The target is a DUF86 domain-containing protein from Bacteroidota.

Target sequence: MKKSERTYIHFIEDIVESISKILNYTNSYNFDDFKNDDKTVDAVIRNLEIIGEASNKIPINIREKYSSVPWDEMYRMRNKAIHEYFGVDYEIVWDIVSNYLPENLSQIKDILEIES

Starting nanobody, numbered sequentially along its chain: EVQLQASGGGFVQPGGSLRLSCAASGYTSSIDAIGWFRQAPGKEREFVSAILVGFGGSTYYADSVKGRFTISRDNSKNTVYLQMNSLRAEDTATYYCAPSRELFYVYQEEAYLYWGQGTQVTVSS

Every structure and binding effect described here is computed, not measured.

The first design carries F104S/Q108V/E110W in CDR3, and computed binding goes down sharply. In the starting nanobody, Phe104 nestles among the target's Leu48, Val88, Val93 and Ile96, while Gln108 and Glu110 rest against target Phe86. Serine is probably too small and polar for that hydrophobic cluster, but the mutant has no reliable pose, and any of the mutations could contribute. The start remains the running best.

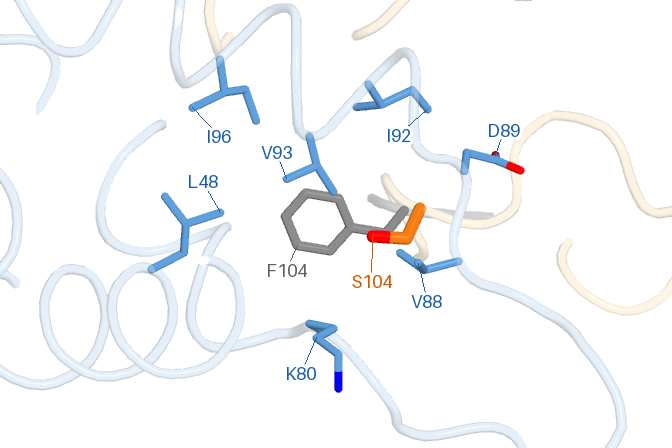
F104S, overlaid on the earlier pose near target Leu48, Val88, Val93 and Ile96, with the old side chain gray, the new one orange and target residues blue. Dashes in these pictures mark polar contacts in a single prediction; the text goes by what most predictions agree on, which may be fewer bonds.

With E102S alone, computed binding stays about level. Glu102 in CDR3 hydrogen-bonds to target His83, whereas serine finds no lasting partner, so that bond appears dispensable. The mutation is not kept.

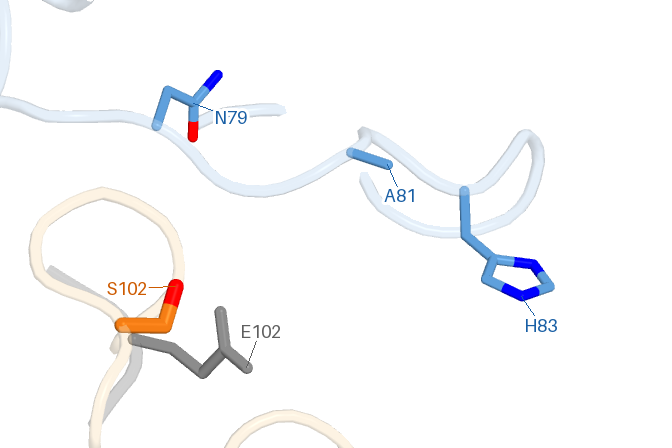
E102S beside target Asn79, Ala81 and His83.

G56V/E102Y/Y105M sends computed binding far down and is discarded. The binder's Tyr105 lies against target Ala81, His83, Phe86, Gly87 and Val88, and hydrogen-bonds to the Ala81 backbone. Flexible methionine may be a poor substitute for a polar ring there. With no dependable model of the complex, however, the added bulk at binder positions 56 and 102 is also suspect.

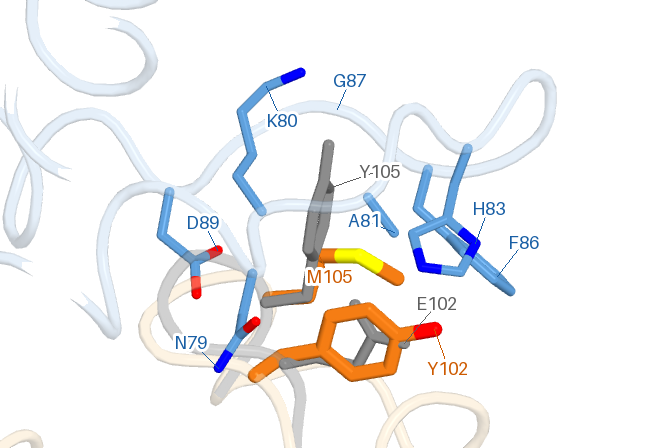
Y105M and E102Y, overlaid on the earlier pose near target Ala81, His83, Phe86 and Gly87.

Next comes S30D/R101L/E102N, which leaves computed binding essentially unchanged. In CDR1, Asp30 only grazes target Arg76, as serine does. In CDR3, the backbone of Leu101 and the side chain of Asn102 hydrogen-bond to target Lys80, while the bond to target His83 disappears. This looks like an even trade of polar contacts, and the start is still the running best.

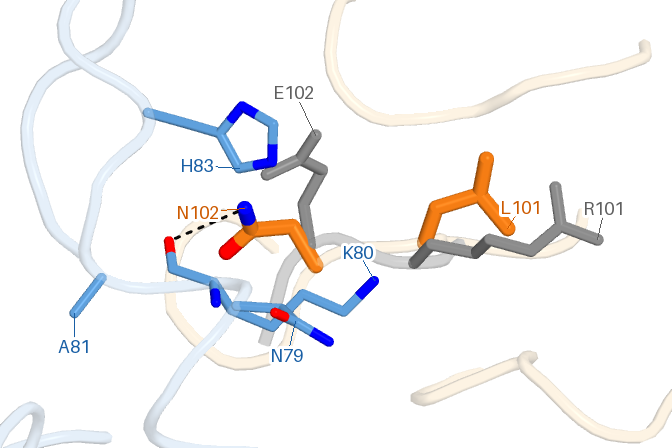
E102N and R101L with target Asn79, Lys80, Ala81 and His83.

Computed binding drops steeply with G54D/L103K/F104N, which is set aside. The binder's Leu103 and Phe104 both touch target Ile96, and burying lysine and asparagine in their place would mean stripping water from polar groups. Asp54 in CDR2 could also be repelled by nearby target Glu73. Both ideas are tentative, since the mutant cannot be placed with confidence.

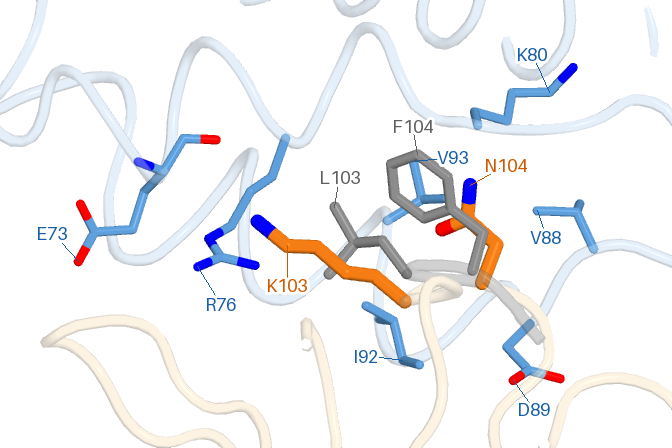
F104N and L103K, overlaid on the earlier pose near target Arg76, Val88, Ile92 and Val93.

The single CDR2 mutation G56H makes computed binding go up. Gly56 only brushes target Tyr100. Histidine reaches toward target Glu103 as well, but its contacts are faint, and the binder's Ser58 loses a hydrogen bond to Tyr100. The contacts do not clearly explain the gain. This design becomes the running best.

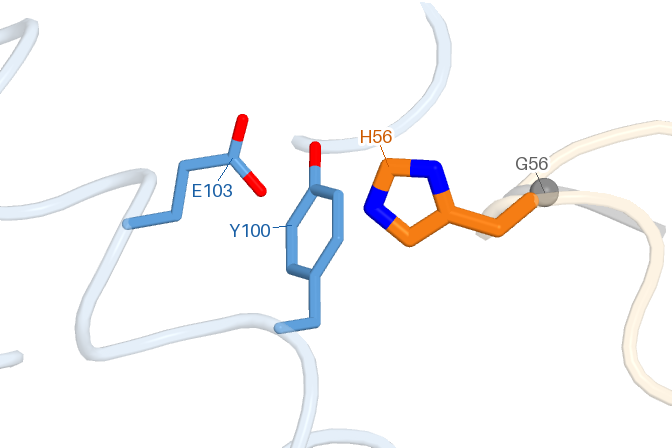
G56H next to target Tyr100 and Glu103.

Adding D32A/Y105H/Y107R drives computed binding up by a large margin. In CDR3, Tyr107 leans on target Asp89 and hydrogen-bonds to target Glu91; Arg107 instead forms salt bridges with them, a natural match for an acidic patch. The smaller ring of His105 fits against target Ala81, Gly87 and Val88. In CDR1, Ala32 still touches target Arg76 but gives up the aspartate's salt bridge. The new charge pairing is a plausible source of the gain, although no mutation is tested alone. All three join His56 in the running best.

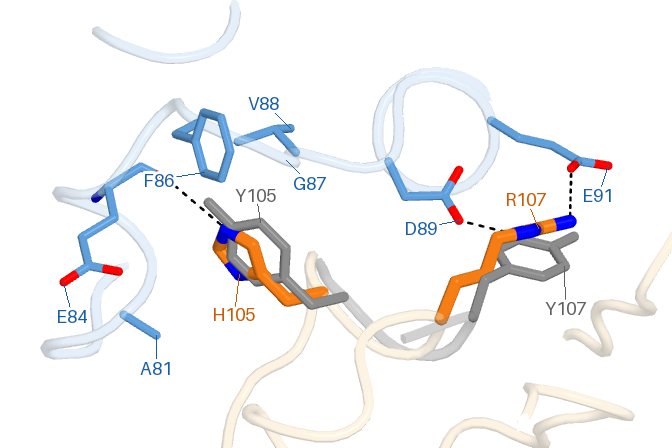
Y105H and Y107R with target Ala81, Gly87, Val88, Asp89 and Glu91.

On that background, S30W/V53Q/R107N brings computed binding down heavily and is dropped. Neutral Asn107 cannot make the arginine's salt bridges to target Asp89 and Glu91. Binder positions 30 and 53 both sit by target Arg76, where larger side chains may crowd the interface. No trustworthy pose emerges to separate these possibilities.

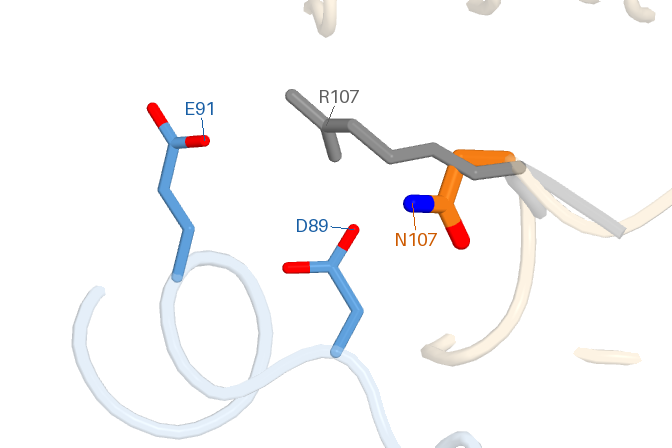
R107N, overlaid on the earlier pose beside target Asp89 and Glu91.

For G54A/L103M/F104I, computed binding again goes far down, and the running best stands. In it, Phe104 is surrounded by target Leu48, Met77, Ile82, Ile92, Val93 and Ile96, and Leu103 meets target Arg76, Met77 and Ile96. The replacements are still hydrophobic, which suggests that shape matters too. The mutant's placement is uncertain, though, and losing the flexibility of Gly54 could also disturb CDR2.

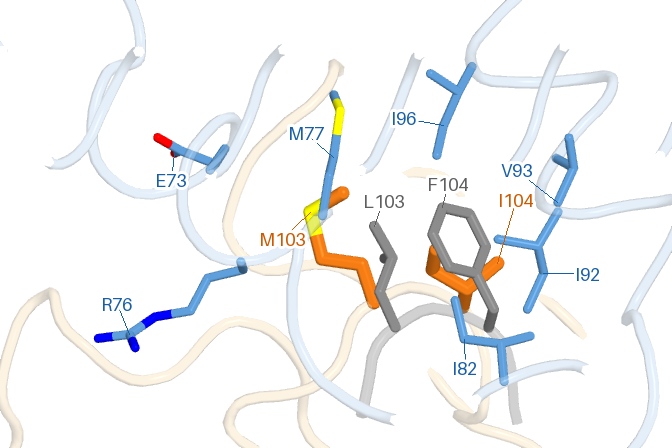
F104I and L103M among target Arg76, Met77, Ile82, Ile92, Val93 and Ile96.

H56Y lowers computed binding. The binder's His56 only skims target Asn99, Tyr100 and Glu103, whereas tyrosine presses against target Glu73, Met77, Ile96 and Tyr100 and hydrogen-bonds to target Asn104. Meanwhile its CDR2 neighbor Phe55 loses its packing against Glu73 and Ile96, and Val53 loses its backbone bond to target Arg76. The larger ring seems to gain contacts at the expense of its own loop, so histidine stays.

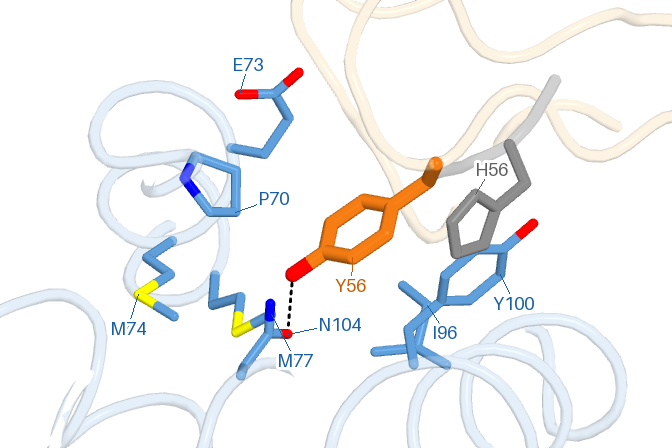
H56Y with target Glu73, Met77, Ile96, Tyr100 and Asn104.

V53T/H105Y/R107Y restores the original tyrosines in CDR3, and computed binding goes down. Both tyrosines regain backbone hydrogen bonds to target Asp89, but the salt bridges to target Asp89 and Glu91 are gone, and the binder's Thr53 holds no stable contact. This supports a role for His105, Arg107 or both in the earlier gain, though the mutation at 53 blurs the comparison. The running best is unchanged.

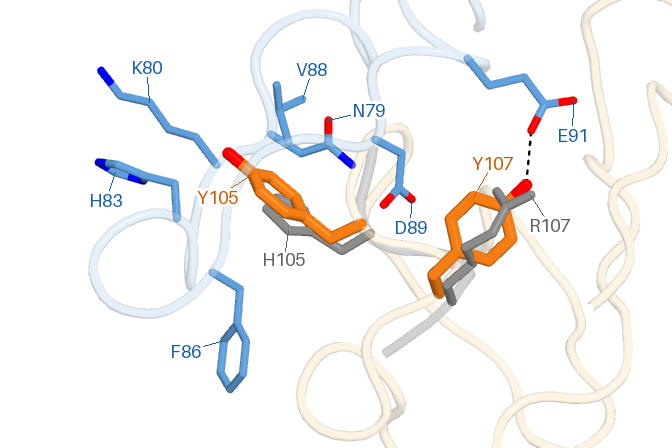
H105Y and R107Y near target Lys80, His83, Val88, Asp89 and Glu91.

A large fall in computed binding follows F55W/L103G/F104W. The binder's Trp55 spreads across target Pro70, Glu73, Met74, Met77, Ile96 and Tyr100, but Gly103 has no side chain to replace the leucine's packing. Trp104 still reaches target Leu48 and Val93 while losing target Ile96 and the backbone pairing with target Asp89. The nanobody settles in a different position, perhaps to accommodate the bigger rings. None of these mutations is kept.

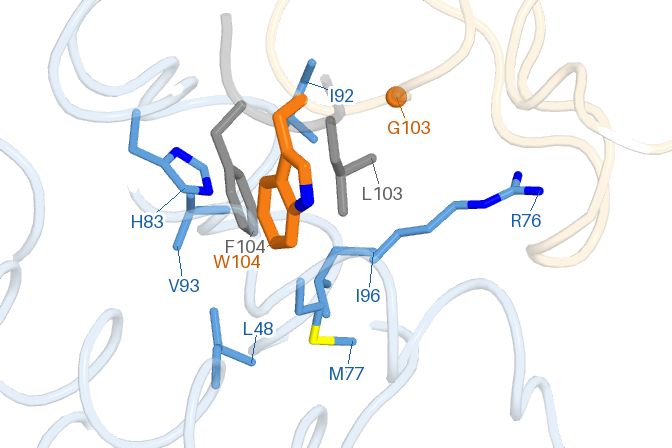
F104W and L103G among target Leu48, Arg76, Met77, Ile92, Val93 and Ile96.

F104R on its own takes computed binding sharply down. It replaces the ring in the target's hydrophobic pocket with a charged group that is costly to bury, and no convincing pose remains. This design isolates binder position 104, and suggests that losing the phenylalanine also contributes to the falls seen with serine, asparagine, isoleucine and tryptophan there. Phe104 stays.

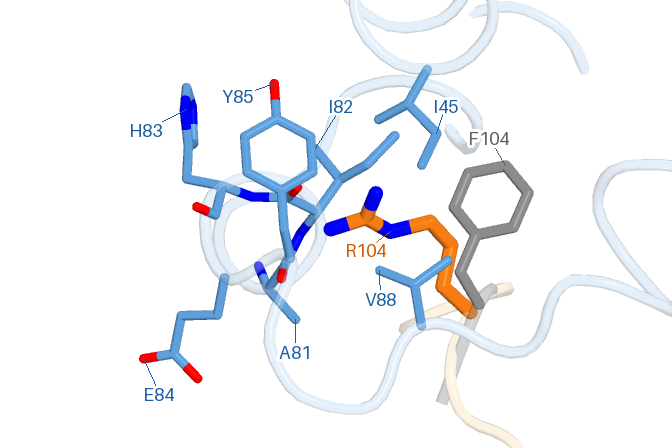
F104R, overlaid on the earlier pose near target Ile45, Ile82, His83, Tyr85 and Val88.

With V106L, computed binding also goes down a long way. Val106 in CDR3 sits against target Ile92, but leucine keeps no consistent contact and the nanobody shifts. Over in CDR2, Val53 and Phe55 lose their backbone bonds to target Arg76 and Glu73, respectively. The compact, beta-branched valine may help seat the whole binder, and it is retained.

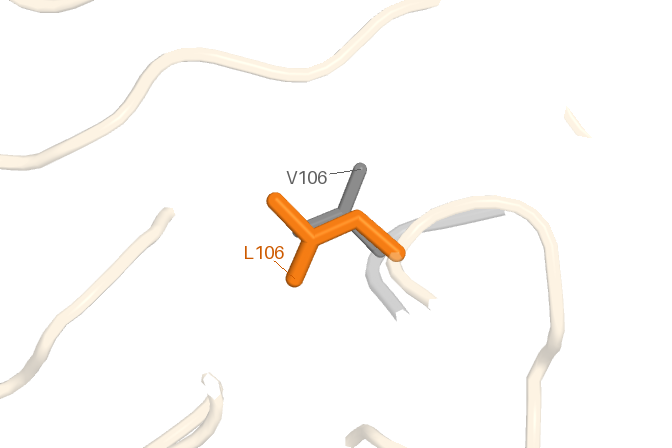
V106L, with the old binder overlaid on the new pose and no target residue close enough to draw.

V53T/F55V/L103I raises computed binding. Thr53 hydrogen-bonds to target Arg76 through its side chain, where valine uses its backbone. Val55 gives up the phenylalanine's broad packing and touches target Pro70, while the binder's His56 now lies against target Glu73 and hydrogen-bonds to it, possibly because its smaller neighbor leaves room. Ile103 stays on Arg76 and adds a backbone bond to target Asn79. Together these changes appear to outweigh the loss of the backbone pairing between binder Phe104 and target Asp89, and all three mutations are kept.

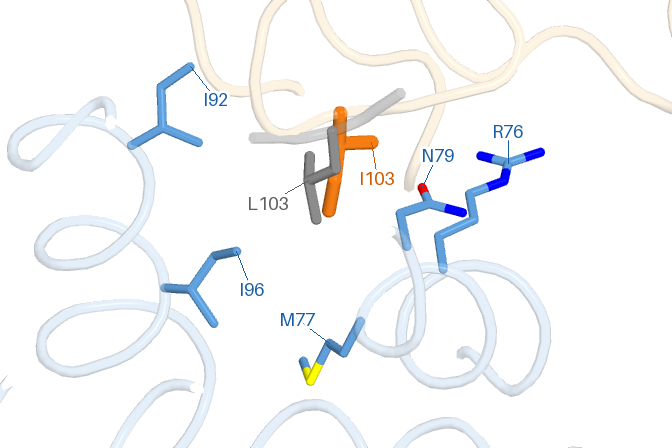
L103I with target Arg76, Met77, Asn79, Ile92 and Ile96.

This design is the best overall. It carries D32A/V53T/F55V/G56H/L103I/Y105H/Y107R, its interface is confidently modelled, and its computed binding is far above that of the start.

Final sequence: EVQLQASGGGFVQPGGSLRLSCAASGYTSSIAAIGWFRQAPGKEREFVSAILTGVHGSTYYADSVKGRFTISRDNSKNTVYLQMNSLRAEDTATYYCAPSREIFHVRQEEAYLYWGQGTQVTVSS

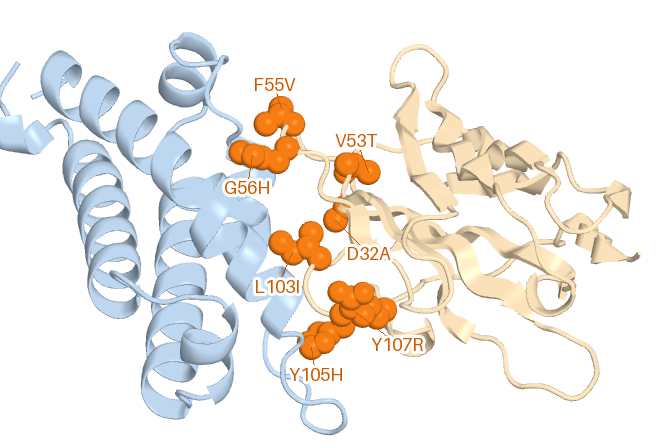
The whole final complex, with the target pale blue, the binder pale orange and the side chains that differ from the start as orange spheres.

Against this target, the predictions favor a binder anchored by phenylalanine at 104, in the hydrophobic pocket formed by target Leu48, Met77, Val93 and Ile96. Nearby in CDR3 they favor compact valine at 106 and, as a combination, histidine at 105 with arginine at 107 facing target Asp89 and Glu91. Leucine or isoleucine at binder position 103 suits the surface by target Arg76, while position 102 tolerates smaller polar residues. In CDR2 they favor histidine at 56 over glycine or tyrosine, best accompanied by threonine at 53 and valine at 55, so that the loop hydrogen-bonds to target Glu73 and Arg76.

For predicted binding, the things to avoid are replacing the binder's Phe104, lengthening Val106, giving up the positive charge at 107, and adding large rings that gain contacts by displacing their neighbors.